The starting design is an 84-residue minibinder that lays its first helix across the strands of its target, a DUF6314 domain-containing protein from Pseudomonadota. However plausible they seem, all the structures and binding effects here are computed, not measured.

The target: MRDLRGFLEGAWRLRRRLEDRRGGRCGRFDGAAVFAPAGGELVYRERGVLRLGRYQGRAGRVYRYRFPAPGRADVAFEDGAAFHALDLGDGRCVVEHRCRDDIYRGRFHVAGPDAWQVVWLVAGPRKDQILTAGYQRVA

The starting binder: DFDYDEDEVVEAVKALLLYNNDSFDFDKYEFTKLSGSDIPAELTVEDDDEEYTFVIYRKDGELYLARKNGGDKYTPIGPLELRR

The predicted pose of the binder on its target:
Amino acid sequence: MRDLRGFLEGAWRLRRRLEDRRGGRCGRFDGAAVFAPAGGELVYRERGVLRLGRYQGRAGRVYRYRFPAPGRADVAFEDGAAFHALDLGDGRCVVEHRCRDDIYRGRFHVAGPDAWQVVWLVAGPRKDQILTAGYQRVA
Amino acid sequence: DFDYDEDEVVEAVKALLLYNNDSFDFDKYEFTKLSGSDIPAELTVEDDDEEYTFVIYRKDGELYLARKNGGDKYTPIGPLELRR
Repeated sequence: MRDLRGFLEGAWRLRRRLEDRRGGRCGRFDGAAVFAPAGGELVYRERGVLRLGRYQGRAGRVYRYRFPAPGRADVAFEDGAAFHALDLGDGRCVVEHRCRDDIYRGRFHVAGPDAWQVVWLVAGPRKDQILTAGYQRVA
Repeated sequence: DFDYDEDEVVEAVKALLLYNNDSFDFDKYEFTKLSGSDIPAELTVEDDDEEYTFVIYRKDGELYLARKNGGDKYTPIGPLELRR
């Protein structure tokens, strides 16, 4: 992919499955994600409904995307702390982020011009989670 | 007053923590209802031999979850929706 910023910019329908394998629970998040321009960057905002067990409620998060090269991004949390790099030049990427004793490993895949997905594996002394997200461009 | 079922609150907190990648898996907790406060409830959990305290607070008529960092400092987590 030669223009990752152009690919991401705009609105996406987001569906995420959340599997907590340590607790034996499975949840879903259904909503939208928007990559909105902010200078040379994109601000990612997701918003939707989280369902886990009997719980149902609003949820959302914010990331910041910087683009040091056409096929690459540096992703940060809302407060600017580094999260991970992303290189989708070949439409696939594996990333890692370490937080204390936990390891977050993400597998990204561009499935087509209007679709991409990511699977996160979260492993640690008391964590064993799989988070599967599908993004579909809003027409 | 904070008039919610303890089990419902604990389930909601676990859901928000899982969503926000703050994946505390806790078996033991202390849940305390407080009166006359902008922070009408606290939840203290033990995770990996450490104690963490979460607060439920009101803002503009809605409930929110935050992590208590000591003193009067808090890290917001997000809105907390309970049936009532």

Along that helix, binder A12 and A15 rest on target Y55, while binder Y19 nestles among target F29, L50 and A59 and hydrogen-bonds to target E46. Elsewhere, binder D47 forms a salt bridge with target R126, as binder E62 and E81 do with target R58.

## Candidate 1

What happens with A15G, S23P and Y52I? The design ranks far lower. In the helix, glycine gives up alanine's packing on target L52 and Y55, although the loop proline gains target K127. Binder position 52 makes no lasting contact either way. Lost packing may contribute, but no swap is isolated, and the start remains the running best.

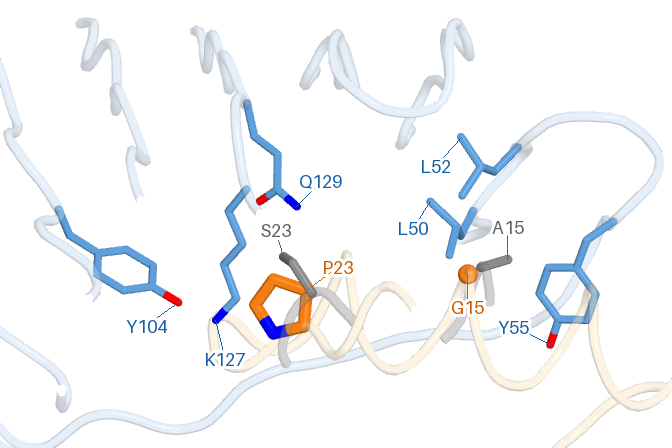
S23P and A15G near target L52, Y55 and K127, with old side chains gray, new ones orange and target residues blue. Only one of the repeated predictions is pictured each time, with dashes for its possible hydrogen bonds; a bond that most other predictions lack is treated as absent in the text.

## Candidate 2

How do K14T and P79A fare? They are predicted to improve binding, and both enter the running best. The helix lysine only grazes target R25, whereas threonine settles against target L52. Removing a positive charge near an arginine plausibly helps, even though salt bridges to target R126 and R58 disappear elsewhere. Binder position 79 stays peripheral.

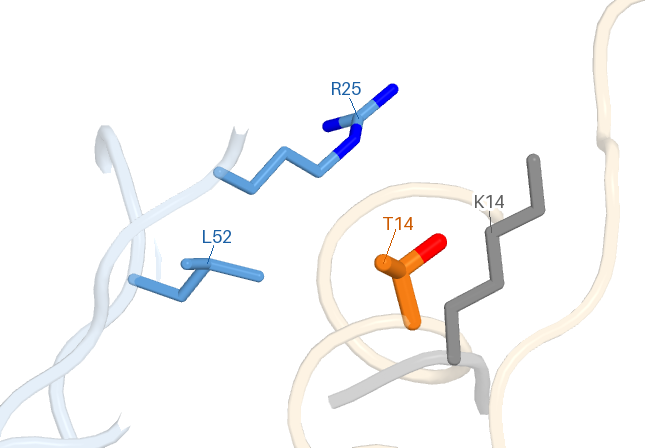
K14T beside target R25 and L52.

## Candidate 3

What about E8Q, E11L and A15Y, all in the helix? This candidate ranks far lower, and cannot be placed reliably on the target. Binder A15 sits against target L50, L52 and Y55, probably leaving too little room for tyrosine. The other swaps remove acids near target R54, which may add to the cost.

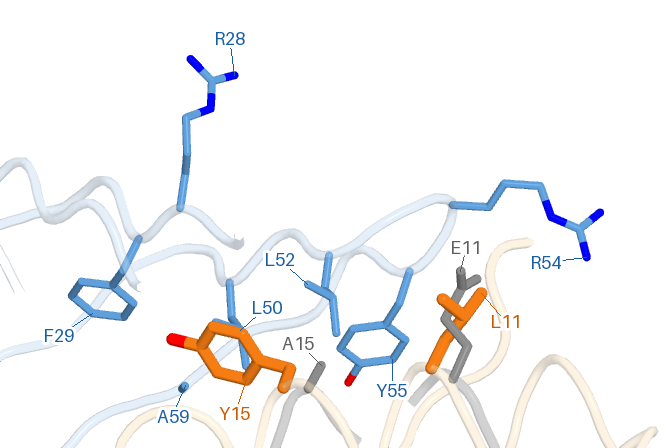
A15Y and E11L laid onto the earlier pose, near target L50, L52, R54 and Y55.

## Candidate 4

What do Y19K and F24N do? They are expected to reduce affinity sharply, and no trustworthy pose emerges. Binder F24 merely brushes target R22, so suspicion falls on position 19, where lysine would bring a charge against the nonpolar target F29 and L50.

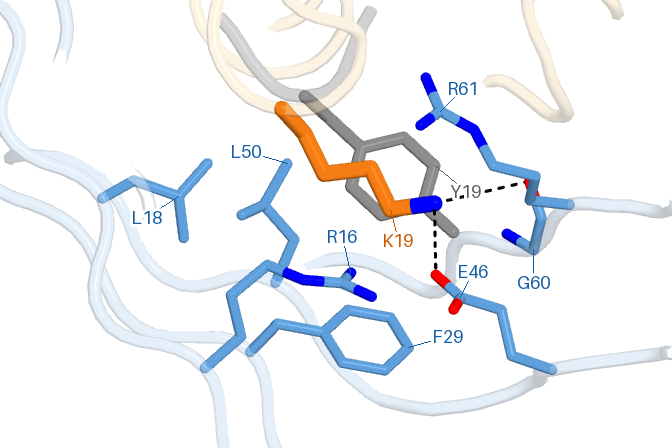
Y19K among target F29, E46, L50 and R61.

## Candidate 5

Where do E8R and D47N leave the design? It ranks lower. The new helix arginine faces target R54, like charge against like. In the binder's second strand, asparagine touches target R126 but loses the salt bridge that D47 now makes with target R22. Both swaps seem poorly matched to an arginine-rich surface.

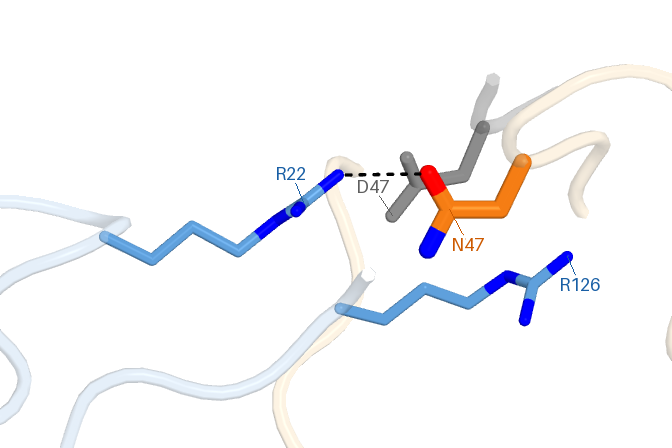
D47N near target R22 and R126.

## Candidate 6

And the loop swaps N21G and E81R? Together they are predicted to impair binding. Glycine keeps backbone hydrogen bonding but has no side chain to lay on target Y104. Arginine loses the salt bridge and other contacts with target R58, as one might expect from reversing the charge.

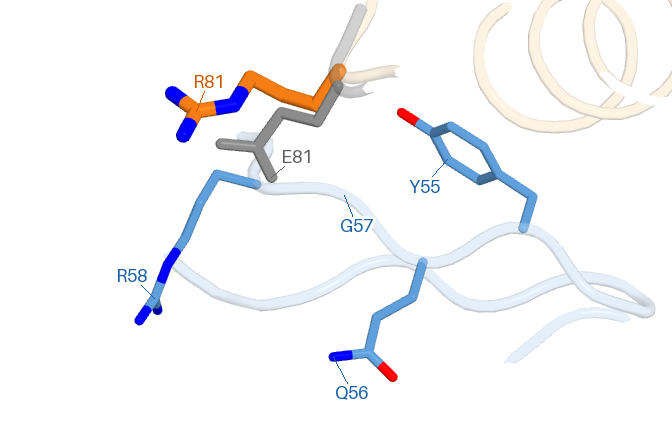
E81R beside target Y55, G57 and R58.

## Candidate 7

What follows from D22L and E81D? The pair is predicted to be harmless but no better, and is not kept. Leucine loses a salt bridge with target K127 and a backbone hydrogen bond to target Q129. Aspartate preserves glutamate's contacts, and binder E62 again pairs with target R58, so gains and losses may cancel.

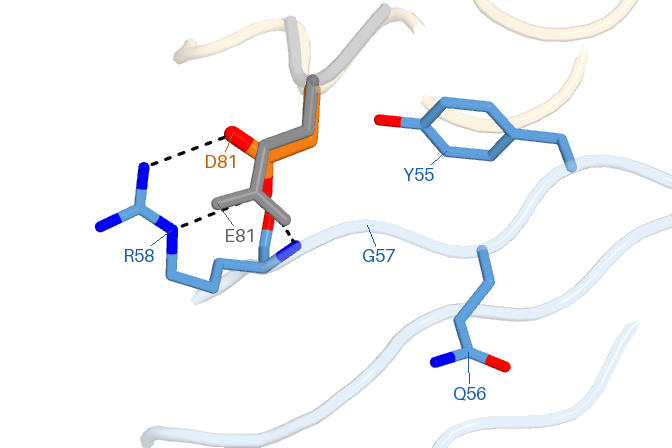
E81D beside target Y55, G57 and R58.

## Candidate 8

How does the design take A15F and D47E? It is expected to be a much weaker binder, with no dependable placement. Glutamate retains the charge facing target R22, which makes phenylalanine the likelier culprit. Like tyrosine, it would need to fit a ring where alanine meets target L50 and L52.

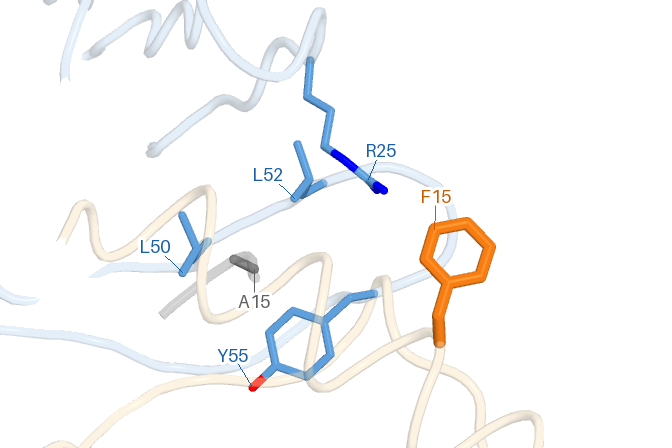
A15F laid onto the earlier pose, near target L50, L52 and Y55.

## Candidate 9

What comes of Y19M with D22H? The ranking is about the same, so the running best stands. Methionine still lies on target F29 and L50 but loses the hydrogen bond to target E46, and histidine drops the salt bridge with target K127. The binder shifts and finds new contacts with target R61 and W120, which perhaps compensate.

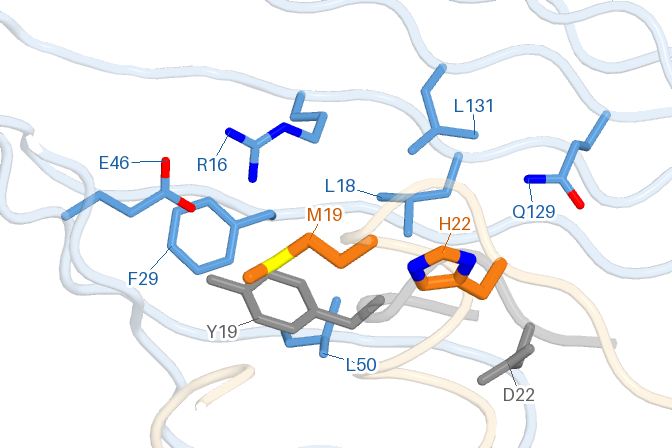
Y19M and D22H near target F29, E46, L50 and Q129.

## Candidate 10

What if E11D, A15G and D25S come together? They are expected to enhance affinity, and this becomes the running best. The shorter acid gains a salt bridge with target R25 and packing on target L52, while binder D5 pairs with target R54. Glycine sheds contacts, and serine hardly reaches target R22. A15G also appears in the low-ranking first candidate, so its companions seem to matter.

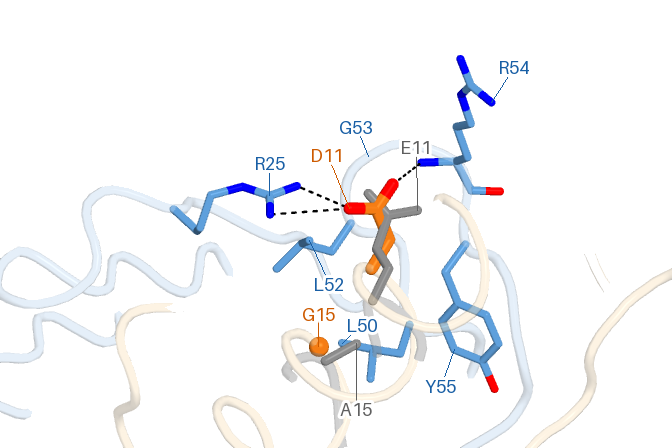
E11D and A15G near target R25, L50, L52 and R54.

## Candidate 11

What about D11E alongside N20D and N21G? The set is predicted to be very harmful. Glutamate pairs with target R54 instead of target R25, and binder D5 loses its own bridge to target R54. Glycine gives up asparagine's hold on target Y104, K127 and Q129, while binder position 20 remains disengaged. Helix and loop could both contribute.

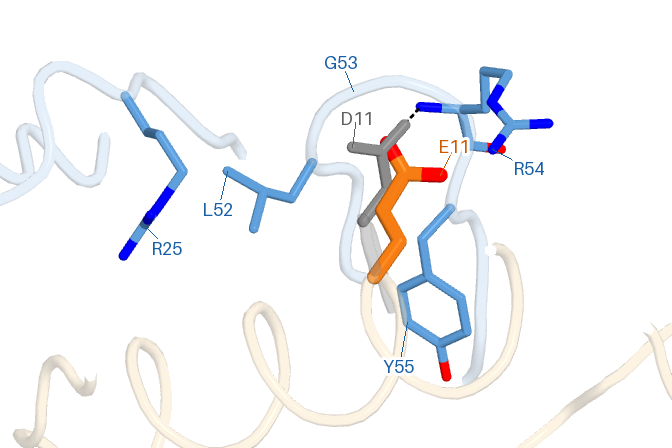
D11E near target R25, L52 and R54.

## Candidate 12

How do Y19L and E50K compare with the running best? They rank far lower. Leucine reaches target F29 and L50 but lacks tyrosine's hydrogen bonds to target E46 and G60. The binder moves, and the loop after its helix loses hydrogen bonds too. Binder position 50 has no stable partner, so leucine is the stronger suspect.

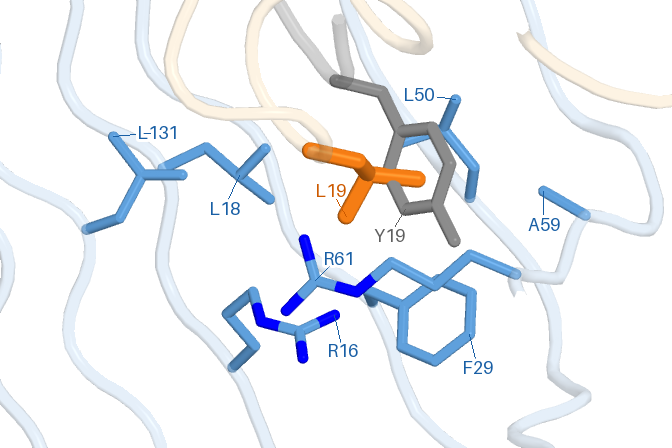
Y19L among target L18, F29, L50 and R61.

## Candidate 13

What does pairing S23P with E81D bring? It is predicted to be helpful, and both swaps join the running best. Proline trades serine's hydrogen bonds for packing on target D20 and Q129, and may stiffen the loop, although binder D22 loses its polar contacts. Aspartate keeps the bridge to target R58, which binder E62 and A79 now also reach. Neither swap can take the credit alone.

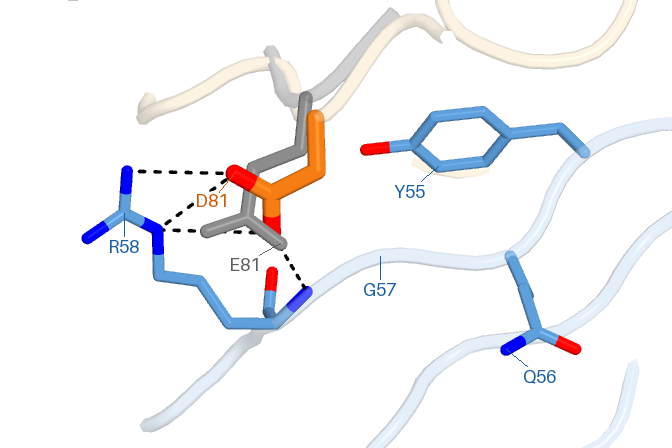
E81D with target Y55, Q56, G57 and R58.

## Candidate 14

What does Y19M do when its partner is D81E? A much weaker binder is expected. Methionine loses tyrosine's packing on target L50 and its hydrogen bonds to target E46 and G60. Glutamate holds its own contacts, but binder E62 and A79 let go of target R58. The earlier tolerance of methionine apparently depends on context.

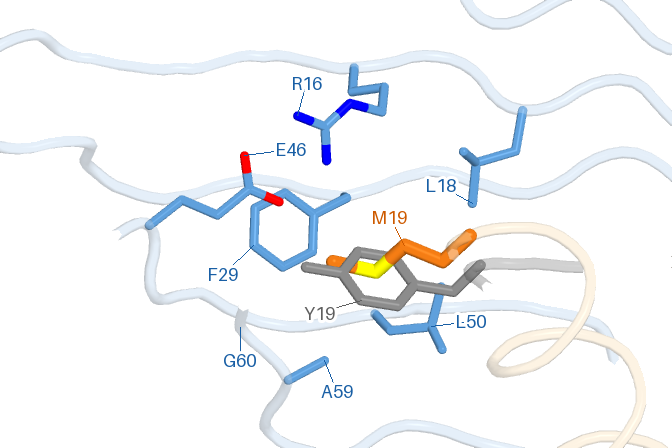
Y19M among target F29, E46, L50 and A59.

## Candidate 15

Where do D7G and D47K land? Far lower in the ranking, with the binding mode uncertain. In the running best, these aspartates form salt bridges with target R54 and R22, respectively. Neither replacement can do so, and glycine may also loosen the helix.

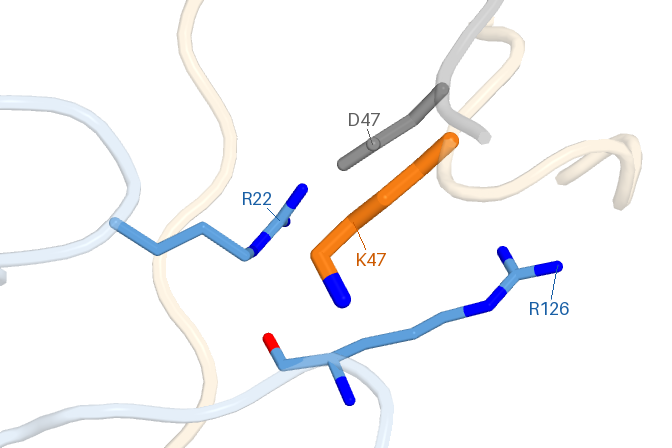
D47K laid onto the earlier pose, near target R22 and R126.

## Candidate 16

What is the effect of D5Y, D22A and Y52G? They are predicted to impair binding severely, and the complex has no convincing arrangement. Tyrosine cannot replace binder D5's salt bridge with target R54. The other two positions only skim the target beforehand, though glycine in the binder's third strand could weaken its fold.

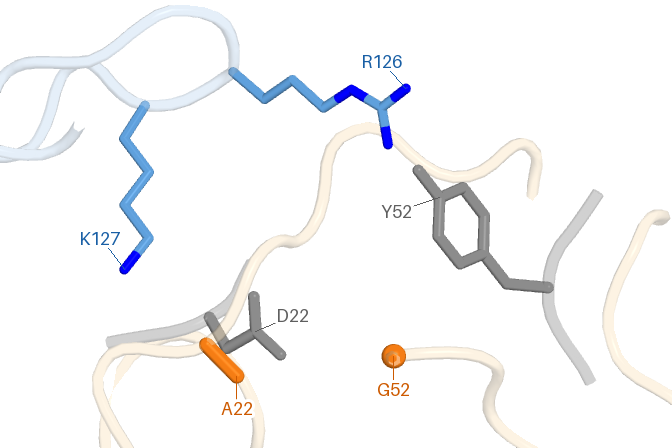
D22A and Y52G near target R126 and K127.

## Candidate 17

How about L16M and N21T? They are expected to reduce affinity. Methionine keeps the helix on target L50, and threonine retains asparagine's contacts while adding target L131. These local contacts do not explain the drop, though binder D7 and A79 lose touch with target R54 and R58.

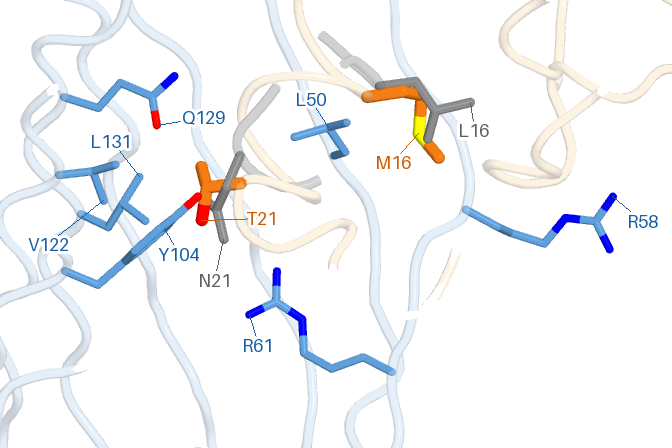
N21T and L16M near target L50, Y104 and L131.

## Candidate 18

What happens with G15W and E50K? The pair is predicted to be strongly harmful, leaving the pose unresolved. Binder E50 has no regular target contact to lose. Tryptophan probably crowds target L50 and L52, in line with the other aromatic residues tried here.

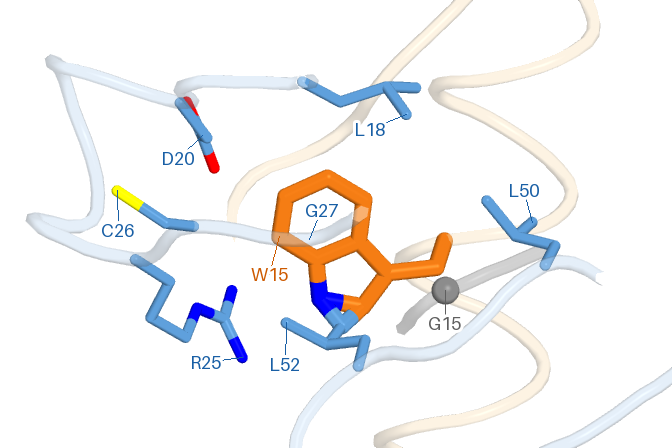
G15W near target R25, L50 and L52.

## Candidate 19

What do A12M and N21M make of the design? It ranks far lower. Binder M12 still rests on target Y55, and binder M21 adds target W120, V122 and L131. Yet binder E8 and D81 lose their contacts with target Y55, suggesting that bulk at position 12 disturbs its surroundings. New contacts in one place need not improve the whole.

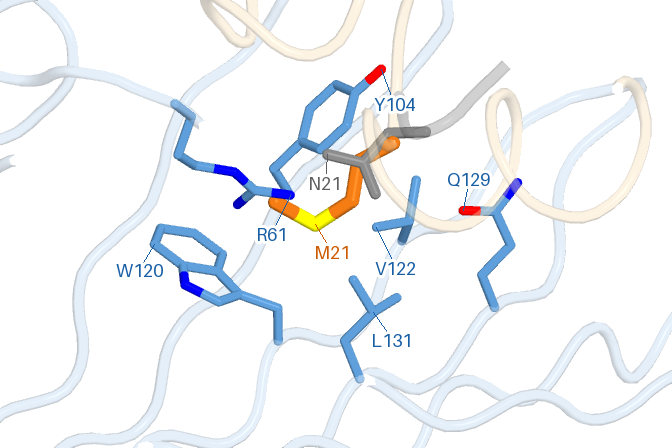
N21M among target Y104, W120, V122 and L131.

## What the target wants

Candidate 13 is the overall best and ranks far higher than the start, carrying E11D, K14T, A15G, S23P, D25S, P79A and E81D.

Its sequence: DFDYDEDEVVDAVTGLLLYNNDPFSFDKYEFTKLSGSDIPAELTVEDDDEEYTFVIYRKDGELYLARKNGGDKYTPIGALDLRR

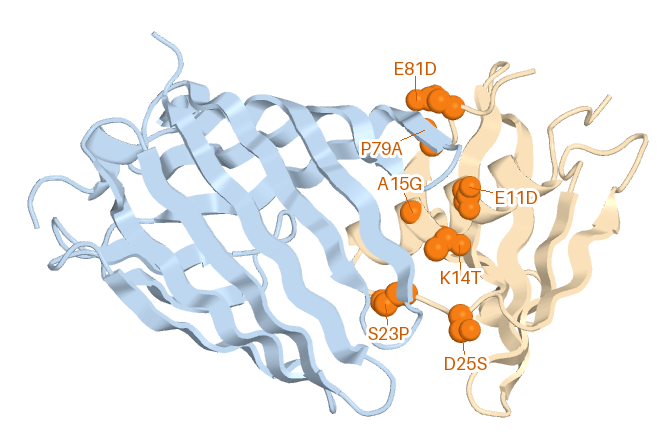
The whole final complex, with the target pale blue, the binder pale orange and side chains that differ from the start as orange spheres.

The predictions favor a helix anchored by binder Y19, whose ring covers target F29 and L50 while its hydroxyl can bond to target E46. Methionine is tolerated there in only one setting. Nearby, they favor small residues at binder positions 12 and 15, threonine at 14 against target L52, and the retained leucines at 16 and 18. In the following loop, the favored design sets asparagine 21 on target Y104 and proline 23 on target D20 and Q129.

Around this core, the predictions favor acids facing arginines: binder D5 and D7 at target R54, binder D11 at target R25, binder D47 at target R22, and binder E62 and D81 at target R58. They disfavor aromatic rings at binder position 15, replacements for binder N21, and positive charges beside those arginines. Because every candidate combines swaps, each preference is an inference from the pattern of outcomes.